The target is a DUF3426 domain-containing protein from Meiothermus.

Target sequence: MRLGALILGIFFWLGLGQAQGVVYKLRVTEWSCTPSAGVMIARGTVVNQSGQTLHNVRVNLRVVDKVVTTVNGVPNRRVYGTNSAPIAERSLANGASSRFEVRVRPAQLQGTQCQLWFRSPDIVQIPTRVPGQ

Starting binder sequence: MSKKEAKEAALYYLKKIEELLEFVESQKGLSEEEKDEIRSIMSYYLDSFAEYSNLAGSGKNDGGFTEKEFDEAEKKFVKLYKKYKKALKKN

The predicted pose of the binder on its target:
Amino acid sequence: MRLGALILGIFFWLGLGQAQGVVYKLRVTEWSCTPSAGVMIARGTVVNQSGQTLHNVRVNLRVVDKVVTTVNGVPNRRVYGTNSAPIAERSLANGASSRFEVRVRPAQLQGTQCQLWFRSPDIVQIPTRVPGQ
Amino acid sequence: MSKKEAKEAALYYLKKIEELLEFVESQKGLSEEEKDEIRSIMSYYLDSFAEYSNLAGSGKNDGGFTEKEFDEAEKKFVKLYKKYKKALKKN
Repeated sequence: MRLGALILGIFFWLGLGQAQGVVYKLRVTEWSCTPSAGVMIARGTVVNQSGQTLHNVRVNLRVVDKVVTTVNGVPNRRVYGTNSAPIAERSLANGASSRFEVRVRPAQLQGTQCQLWFRSPDIVQIPTRVPGQ
Repeated sequence: MSKKEAKEAALYYLKKIEELLEFVESQKGLSEEEKDEIRSIMSYYLDSFAEYSNLAGSGKNDGGFTEKEFDEAEKKFVKLYKKYKKALKKN
């Protein structure tokens, strides 16, 4: 009789841990994006929570419309400028933080917002939590 | 924009990346001007996928990506981009 095997299967807890959303490898703890003399300057701090050391991480900035439009049924935002920069730490240990700064001179400042994302040479995109984004 | 809408946008741009890769793979000798245009288009698709995929991710499953769905999309994204770089280099 295999009642014990069925009871053990019933107490399988794996499903409870599987309901969570995306596990972010980077976390921006604070940031701002402010205009100065026609240039948008994004500054902040990013923490590595990936479980491994990350190398040559870059921050990317897009300055886009605040208002989302729809093009062919897909959310879209006009892009007024993009740029990227290395984060301050070339080698970012798990649990460590780094400053970042990236600037762009967009075609337009009014009615825009900043958007950030992160990458490295080996990781085309690093899943990152960005507050207010 | 809802997490569901962000997820749909991310998947849309992932498909656009795949379509652009297929286009590049179908070409026999692209000019540097054509390659520059393709790089610009791909850059827009990559940035849009990254933005919407991160927005669609949350600890709350209200129509956005689950952890598994996000990992699957990210793996496909990385695979397509690597193939794209190789295909563009060979042209």

All structures and outcomes here are computed predictions, and none has been tested experimentally.

Round 1 takes the starting binder as the reference and mutates methionine 1 to phenylalanine, phenylalanine 49 to valine and phenylalanine 65 to leucine. Terminal Met1 rests on target Pro75, while Phe49 in helix 2 and Phe65 in a loop graze target Gln125 and Val22, respectively. The variant is predicted to lose affinity. It cannot be placed reliably on the target, so the cause is unclear.

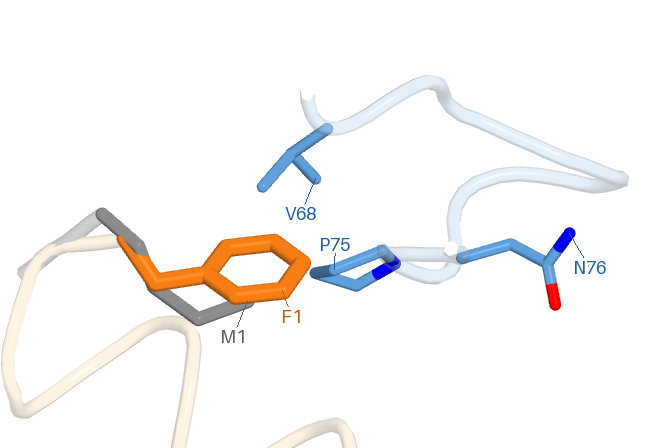
Methionine 1 to phenylalanine, overlaid on the reference pose near target Val68, Pro75 and Asn76 (old side chain gray, new orange, target blue). Only one of the repeated predictions is pictured each time, with dashes for its possible hydrogen bonds; only those that persist from model to model count as bonds in the text.

Round 2 mutates asparagine 54 to phenylalanine in helix 2. Asn54 hydrogen bonds to target Tyr24, Gln125 and the Thr128 backbone. As modeled, the mutation appears to impair binding. No dependable pose emerges, but a bulky ring unable to form these side-chain bonds probably suits the site poorly.

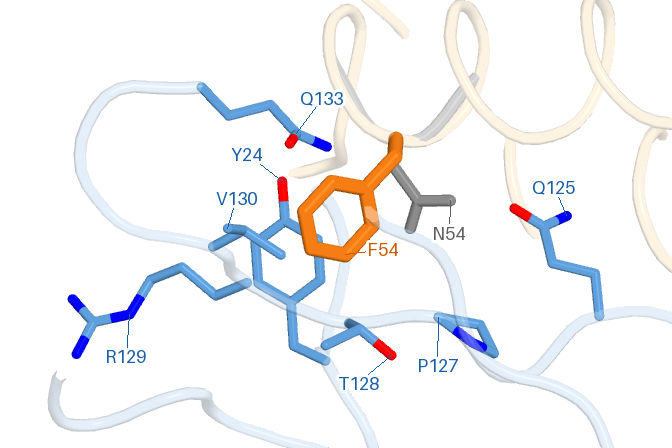
Asparagine 54 to phenylalanine, overlaid on the reference pose near target Tyr24, Gln125 and Thr128.

Round 3 mutates tyrosine 44 to isoleucine in helix 2 and tyrosine 81 to leucine in helix 3. Tyr44 hydrogen bonds to target Asn76 and touches Val79; Tyr81 meets target Val124. The pair is expected to lower affinity. The binder's placement becomes uncertain, and the shorter side chains may fail to reach their partners.

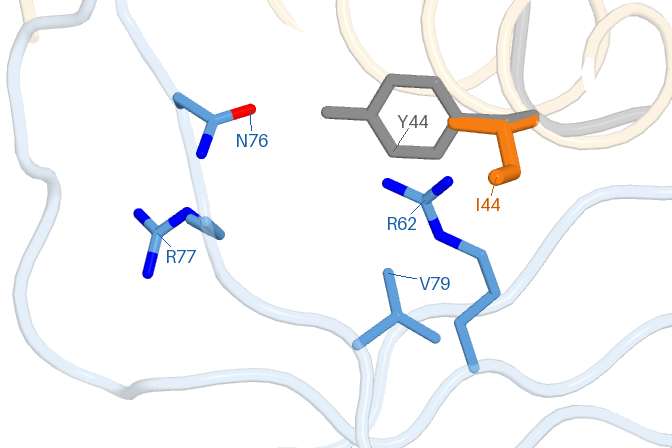
Tyrosine 44 to isoleucine, overlaid on the reference pose near target Asn76 and Val79.

Round 4 mutates isoleucine 41 to threonine, alanine 50 to leucine and glutamate 74 to methionine. In helix 2, Ile41 makes no lasting contact and Ala50 lies against target Trp117 and Gln125; Glu74 in helix 3 hydrogen bonds to that glutamine. Predicted binding moves downward. Crowding at position 50 is plausible, though there is no trustworthy pose and no mutation is isolated.

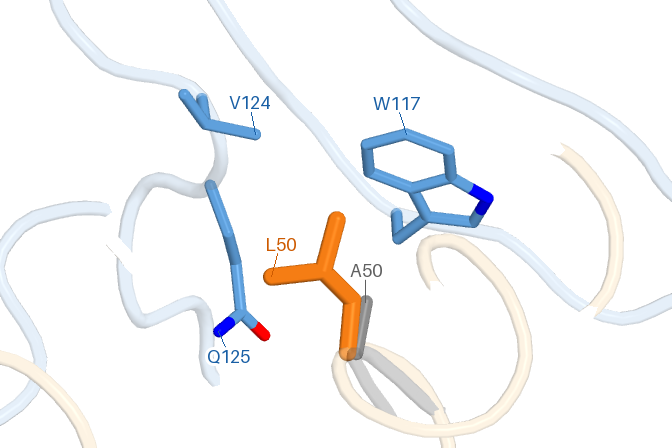
Alanine 50 to leucine, overlaid on the reference pose near target Trp117, Val124 and Gln125.

Round 5 combines alanine 50 to leucine with alanine 9 to glutamate and tyrosine 12 to phenylalanine. In helix 1, Ala9 touches target Pro75 and Tyr12 touches target Val74. The variant is predicted to perform worse than the reference. Its contacts are unresolved; the leucine shared with round 4 is a suspect, but remains untested alone.

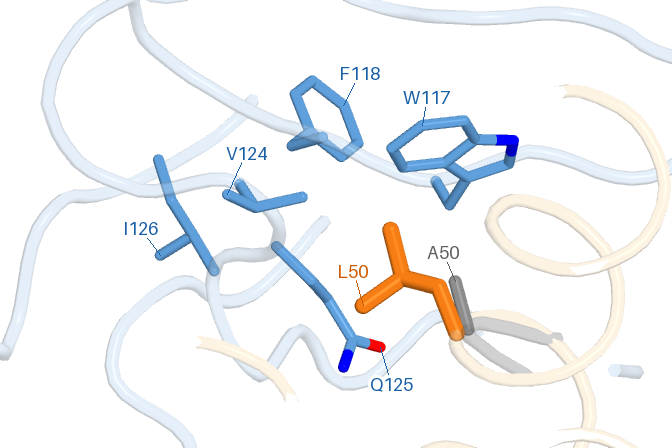
Alanine 50 to leucine, overlaid on the reference pose near target Trp117, Phe118 and Gln125.

Round 6 mutates lysine 3 to phenylalanine in helix 1 and glycine 57 to leucine in the loop after helix 2. Lys3 has no consistent partner, and the Gly57 backbone hydrogen bonds to target Tyr24. The modeled complex seems more tightly bound, and this variant becomes the reference. Leu57 settles against target Val23 and Pro127, and binder Tyr13 engages target Val74 and Pro75, although some contacts with target Gln125 and Val22 lapse. Since Phe3 finds no partner, the leucine's nonpolar packing is the likelier explanation.

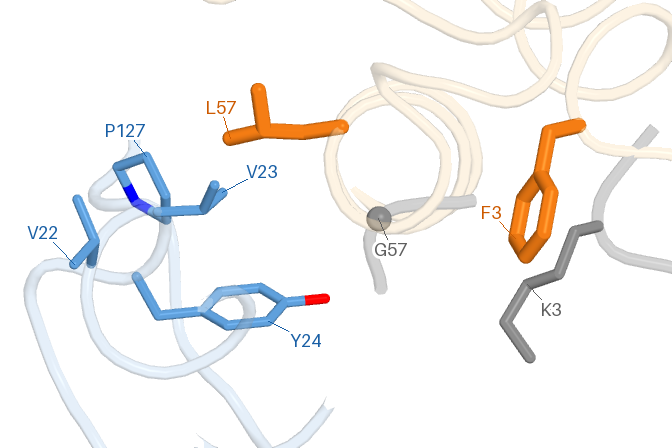
Glycine 57 to leucine and lysine 3 to phenylalanine, with target Val23, Tyr24 and Pro127.

Round 7 mutates tyrosine 12 to threonine, leucine 57 to tryptophan and glutamate 74 to tryptophan. Tyr12 contacts target Val74, Leu57 covers target Val23 and Pro127, and Glu74 meets target Val124 and Gln125. The variant loses much of its predicted affinity. The tryptophans may be too large, but no reliable pose is available to show this.

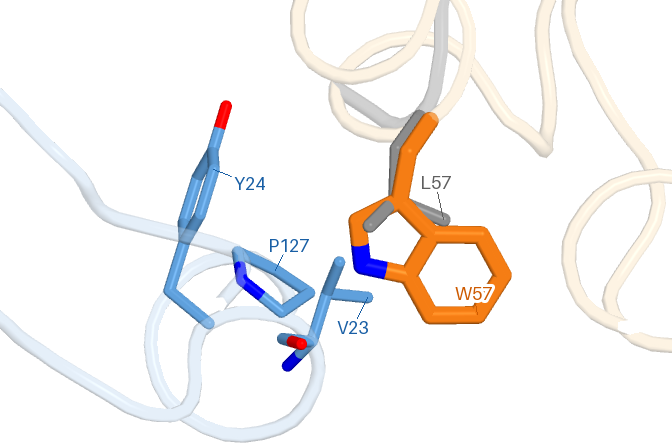
Leucine 57 to tryptophan, overlaid on the reference pose near target Val23, Tyr24 and Pro127.

Round 8 mutates glutamate 51 to tyrosine in helix 2. Glu51 forms salt bridges with target Arg62 and Arg77 and a hydrogen bond with Gln115. In the model, the mutation appears to enhance binding greatly, and it is carried forward. Tyr51 lies against target Gln115 and Gln133, binder Leu55 also reaches Gln133, and binder Ser48 now hydrogen bonds to target Arg62. A broad ring covering the glutamines may be worth more than salt bridges, whose charges are costly to strip of water.

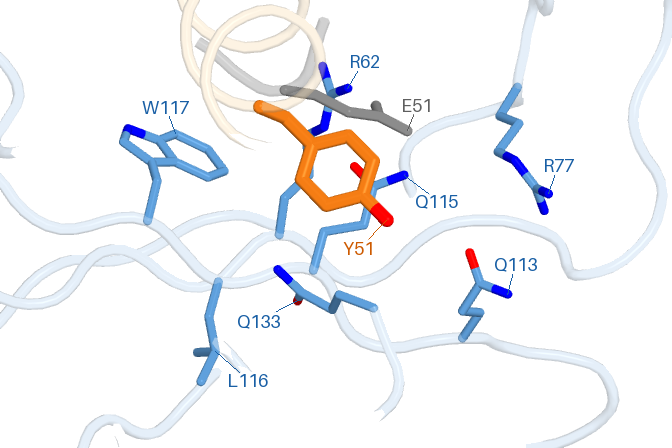
Glutamate 51 to tyrosine, with target Arg62, Arg77, Gln115 and Gln133.

Round 9 mutates tyrosine 12 to histidine, tyrosine 52 to arginine and leucine 57 to lysine. Tyr12 touches target Val74, Tyr52 in helix 2 touches target Pro75, and Leu57 meets target Val23, Tyr24 and Pro127. The combination is expected to lower affinity sharply. Its pose is uncertain, but placing charges against largely nonpolar patches is a likely cost.

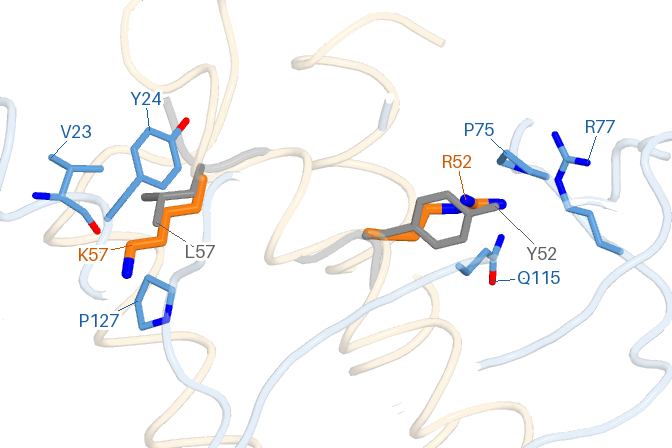
Leucine 57 to lysine and tyrosine 52 to arginine, overlaid on the reference pose near target Val23, Pro75 and Pro127.

Round 10 mutates phenylalanine 77 to methionine in helix 3, where the ring rests on target Ile123. Predicted binding moves in neither direction, and the reference stands. Met77 keeps the contact, suggesting that a flexible nonpolar chain serves equally well.

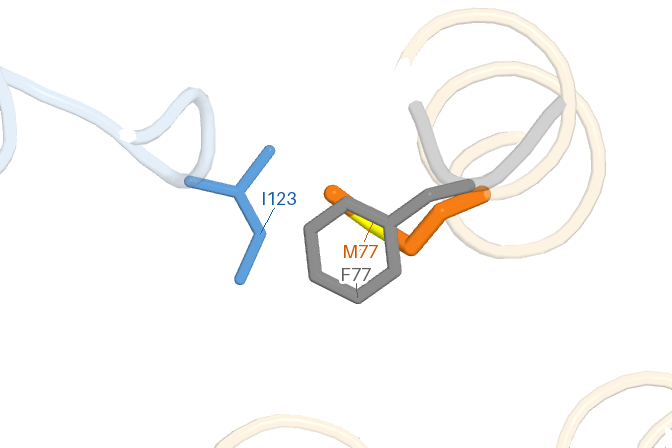
Phenylalanine 77 to methionine, with target Ile123.

Round 11 mutates glutamate 74 to glutamine and phenylalanine 77 to glutamine. Glu74 hydrogen bonds to the backbone and side chain of target Gln125, and Phe77 touches target Ile123. The variant is predicted to perform on par with the reference and is not kept. Gln74 retains only the backbone bond and Gln77 just brushes the isoleucine, so the diminished contacts may contribute little.

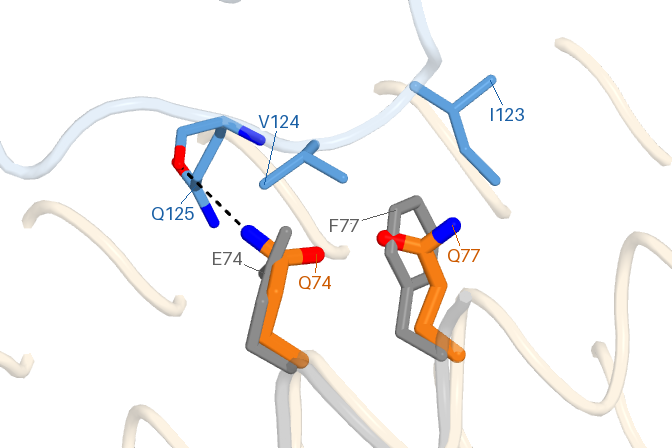
Glutamate 74 to glutamine and phenylalanine 77 to glutamine, with target Ile123 and Gln125.

Round 12 mutates glutamate 74 to asparagine, shortening the same partner of target Gln125. The modeled complex seems just as tightly bound, and the reference is unchanged. Asn74 keeps the bond to the glutamine's side chain but not to its backbone, implying that neither full length nor negative charge is essential.

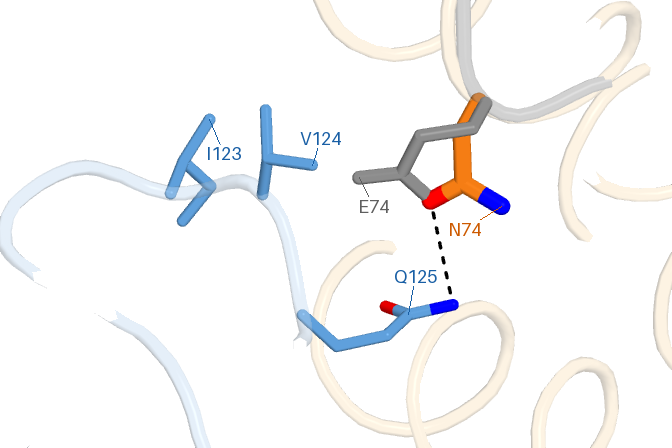
Glutamate 74 to asparagine, with target Val124 and Gln125.

Round 13 mutates tyrosine 12 to glutamine, replacing a ring that lies on target Val74. The variant keeps its predicted affinity but is not adopted. Gln12 still touches the valine, and binder Ala9 regains target Pro75, so the ring appears dispensable.

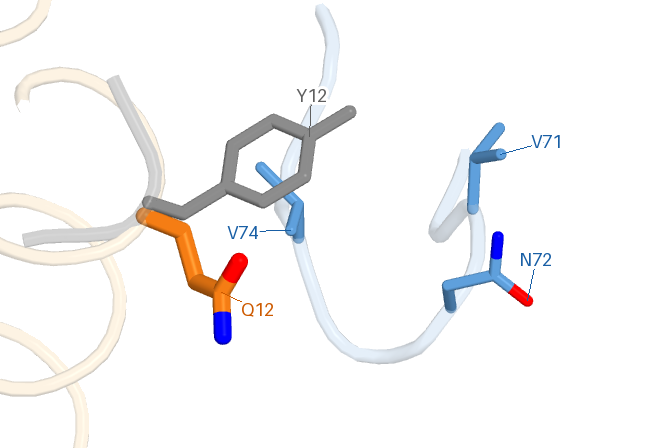
Tyrosine 12 to glutamine, with target Val71, Asn72 and Val74.

Round 14 mutates serine 48 to methionine in helix 2. Ser48 hydrogen bonds to target Arg62. As modeled, the mutation appears to impair binding severely. Met48 only skims target Arg62, Asn76 and Arg77. Binder Tyr51 and Tyr52 gain contacts, but binder Tyr13, Asp47 and Leu55 lose theirs with target Pro75, Trp117 and Gln133, respectively. The longer chain probably both forfeits a useful bond and shifts the surrounding interface.

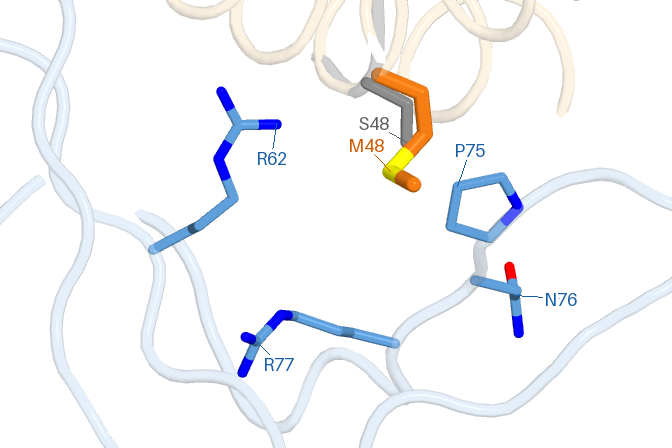
Serine 48 to methionine, with target Arg62, Asn76 and Arg77.

Round 15 mutates tyrosine 51 to phenylalanine, asparagine 54 to glutamine and tyrosine 81 to arginine. Tyr51 covers target Gln115 and Gln133, Asn54 bonds to the target Thr128 backbone, and Tyr81 touches target Ile123. The set is expected to leave affinity intact, and the reference stays. Phe51 covers the same glutamines, suggesting that the ring matters more than the hydroxyl. Gln54 bonds to target Tyr24 and the Leu116 backbone, while Arg81 touches target Val124 but approaches the like charge of Arg119. Binder Glu74 loses its bonds to target Gln125, so gains and losses may cancel.

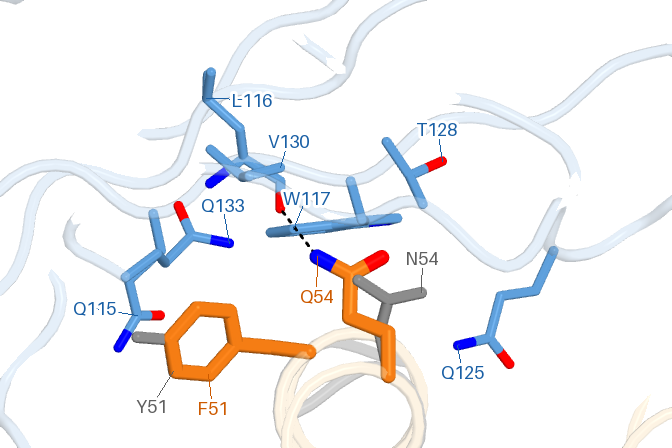
Asparagine 54 to glutamine and tyrosine 51 to phenylalanine, with target Gln115, Leu116 and Gln133.

Round 16 mutates phenylalanine 3 to lysine, glutamate 8 to lysine and glutamate 74 to glutamine. In helix 1, Phe3 lacks a stable contact and Glu8 grazes target Val74; binder Glu74 bonds to target Gln125. Predicted binding moves upward, and all three mutations enter the reference. Lys3 hydrogen bonds to target Tyr24, Lys8 lies along target Gly73 and Val74, and Gln74 presses against target Gln125 while retaining the bonds. Because Gln74 brings no evident gain in round 11, the lysines may contribute more, though neither is isolated.

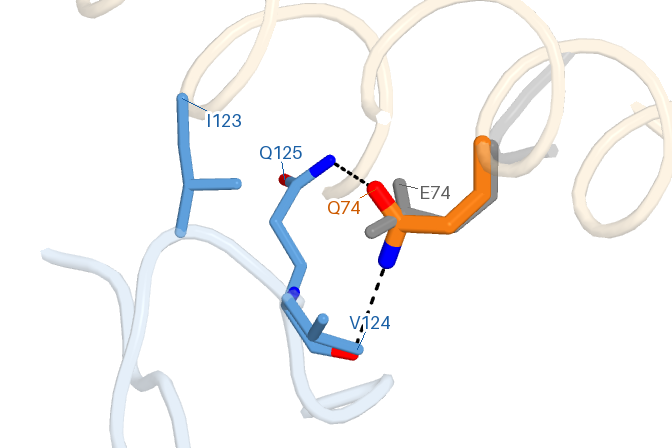
Glutamate 74 to glutamine, with target Ile123, Val124 and Gln125.

Round 17 mutates aspartate 47 to tryptophan and asparagine 54 to tyrosine in helix 2. Asp47 sits against target Arg62 and Trp117, and Asn54 bonds to the target Thr128 backbone. The variant is predicted to perform far worse than the reference. Trp47 extends to target Asn60, Leu61 and Thr82, and Tyr54 spreads over target Trp117 and Gln125 through Thr128, bonding to the Phe118 and Ile126 backbones. However, binder Lys8, Tyr51 and Ser53 lose contacts, suggesting that the large rings disturb the wider fit.

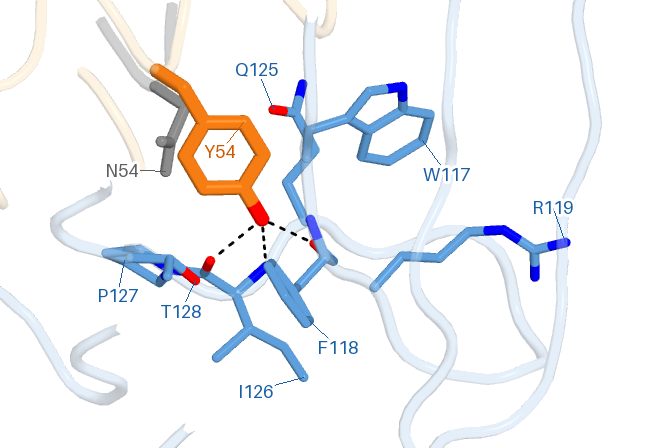
Asparagine 54 to tyrosine, with target Trp117, Phe118, Ile126 and Thr128.

Round 18 mutates asparagine 54 to glutamine alone, lengthening the amide side chain that meets target Thr128. The modeled complex seems as tightly bound as before, and the reference is retained. Gln54 bonds to the target Leu116 backbone and touches Trp117 and Thr128, apparently trading one backbone partner for a comparable one.

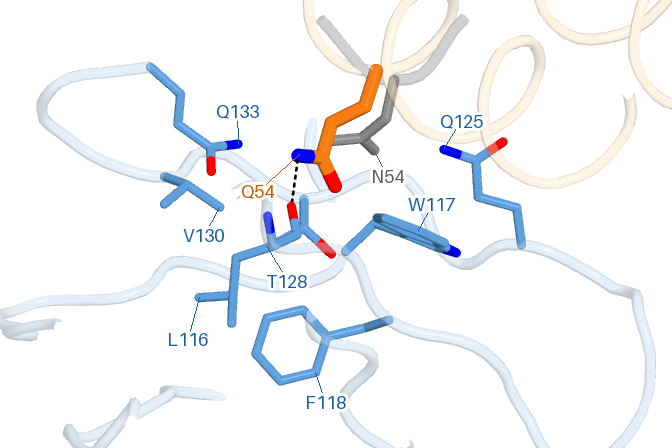
Asparagine 54 to glutamine, with target Leu116, Trp117 and Thr128.

The best design is the round 16 variant, predicted to bind far better than the start. It carries glutamate 8 to lysine, glutamate 51 to tyrosine, glycine 57 to leucine and glutamate 74 to glutamine, with Lys3 restored.

Final binder sequence: MSKKEAKKAALYYLKKIEELLEFVESQKGLSEEEKDEIRSIMSYYLDSFAYYSNLALSGKNDGGFTEKEFDEAQKKFVKLYKKYKKALKKN

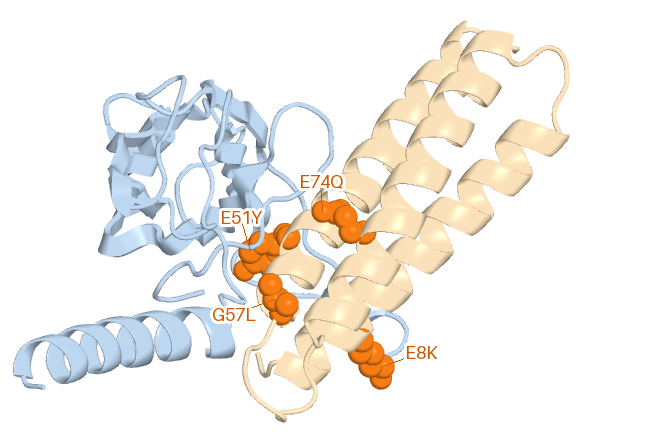
The final complex, with the target pale blue, the binder pale orange and side chains differing from the start as orange spheres.

The predictions favor an interface centered on binder helix 2. Position 51 suits an aromatic ring against target Gln115 and Gln133, position 48 a small hydrogen-bonding partner for target Arg62, and position 54 an amide that reaches the target backbone. Combined mutations give less direct support for leucine at 57 against target Val23 and Pro127, alanine at 50 beside target Trp117, and lysines at 3 and 8. Binder position 74 accepts glutamate, glutamine or asparagine opposite target Gln125, and positions 12 and 77 need not be aromatic.

The predictions disfavor methionine at binder position 48 and aromatic rings at 54. More tentatively, they argue against added bulk at 47 and 50, tryptophan at 57 and 74, and positive charge at 52 and 57, where the target presents largely nonpolar surfaces.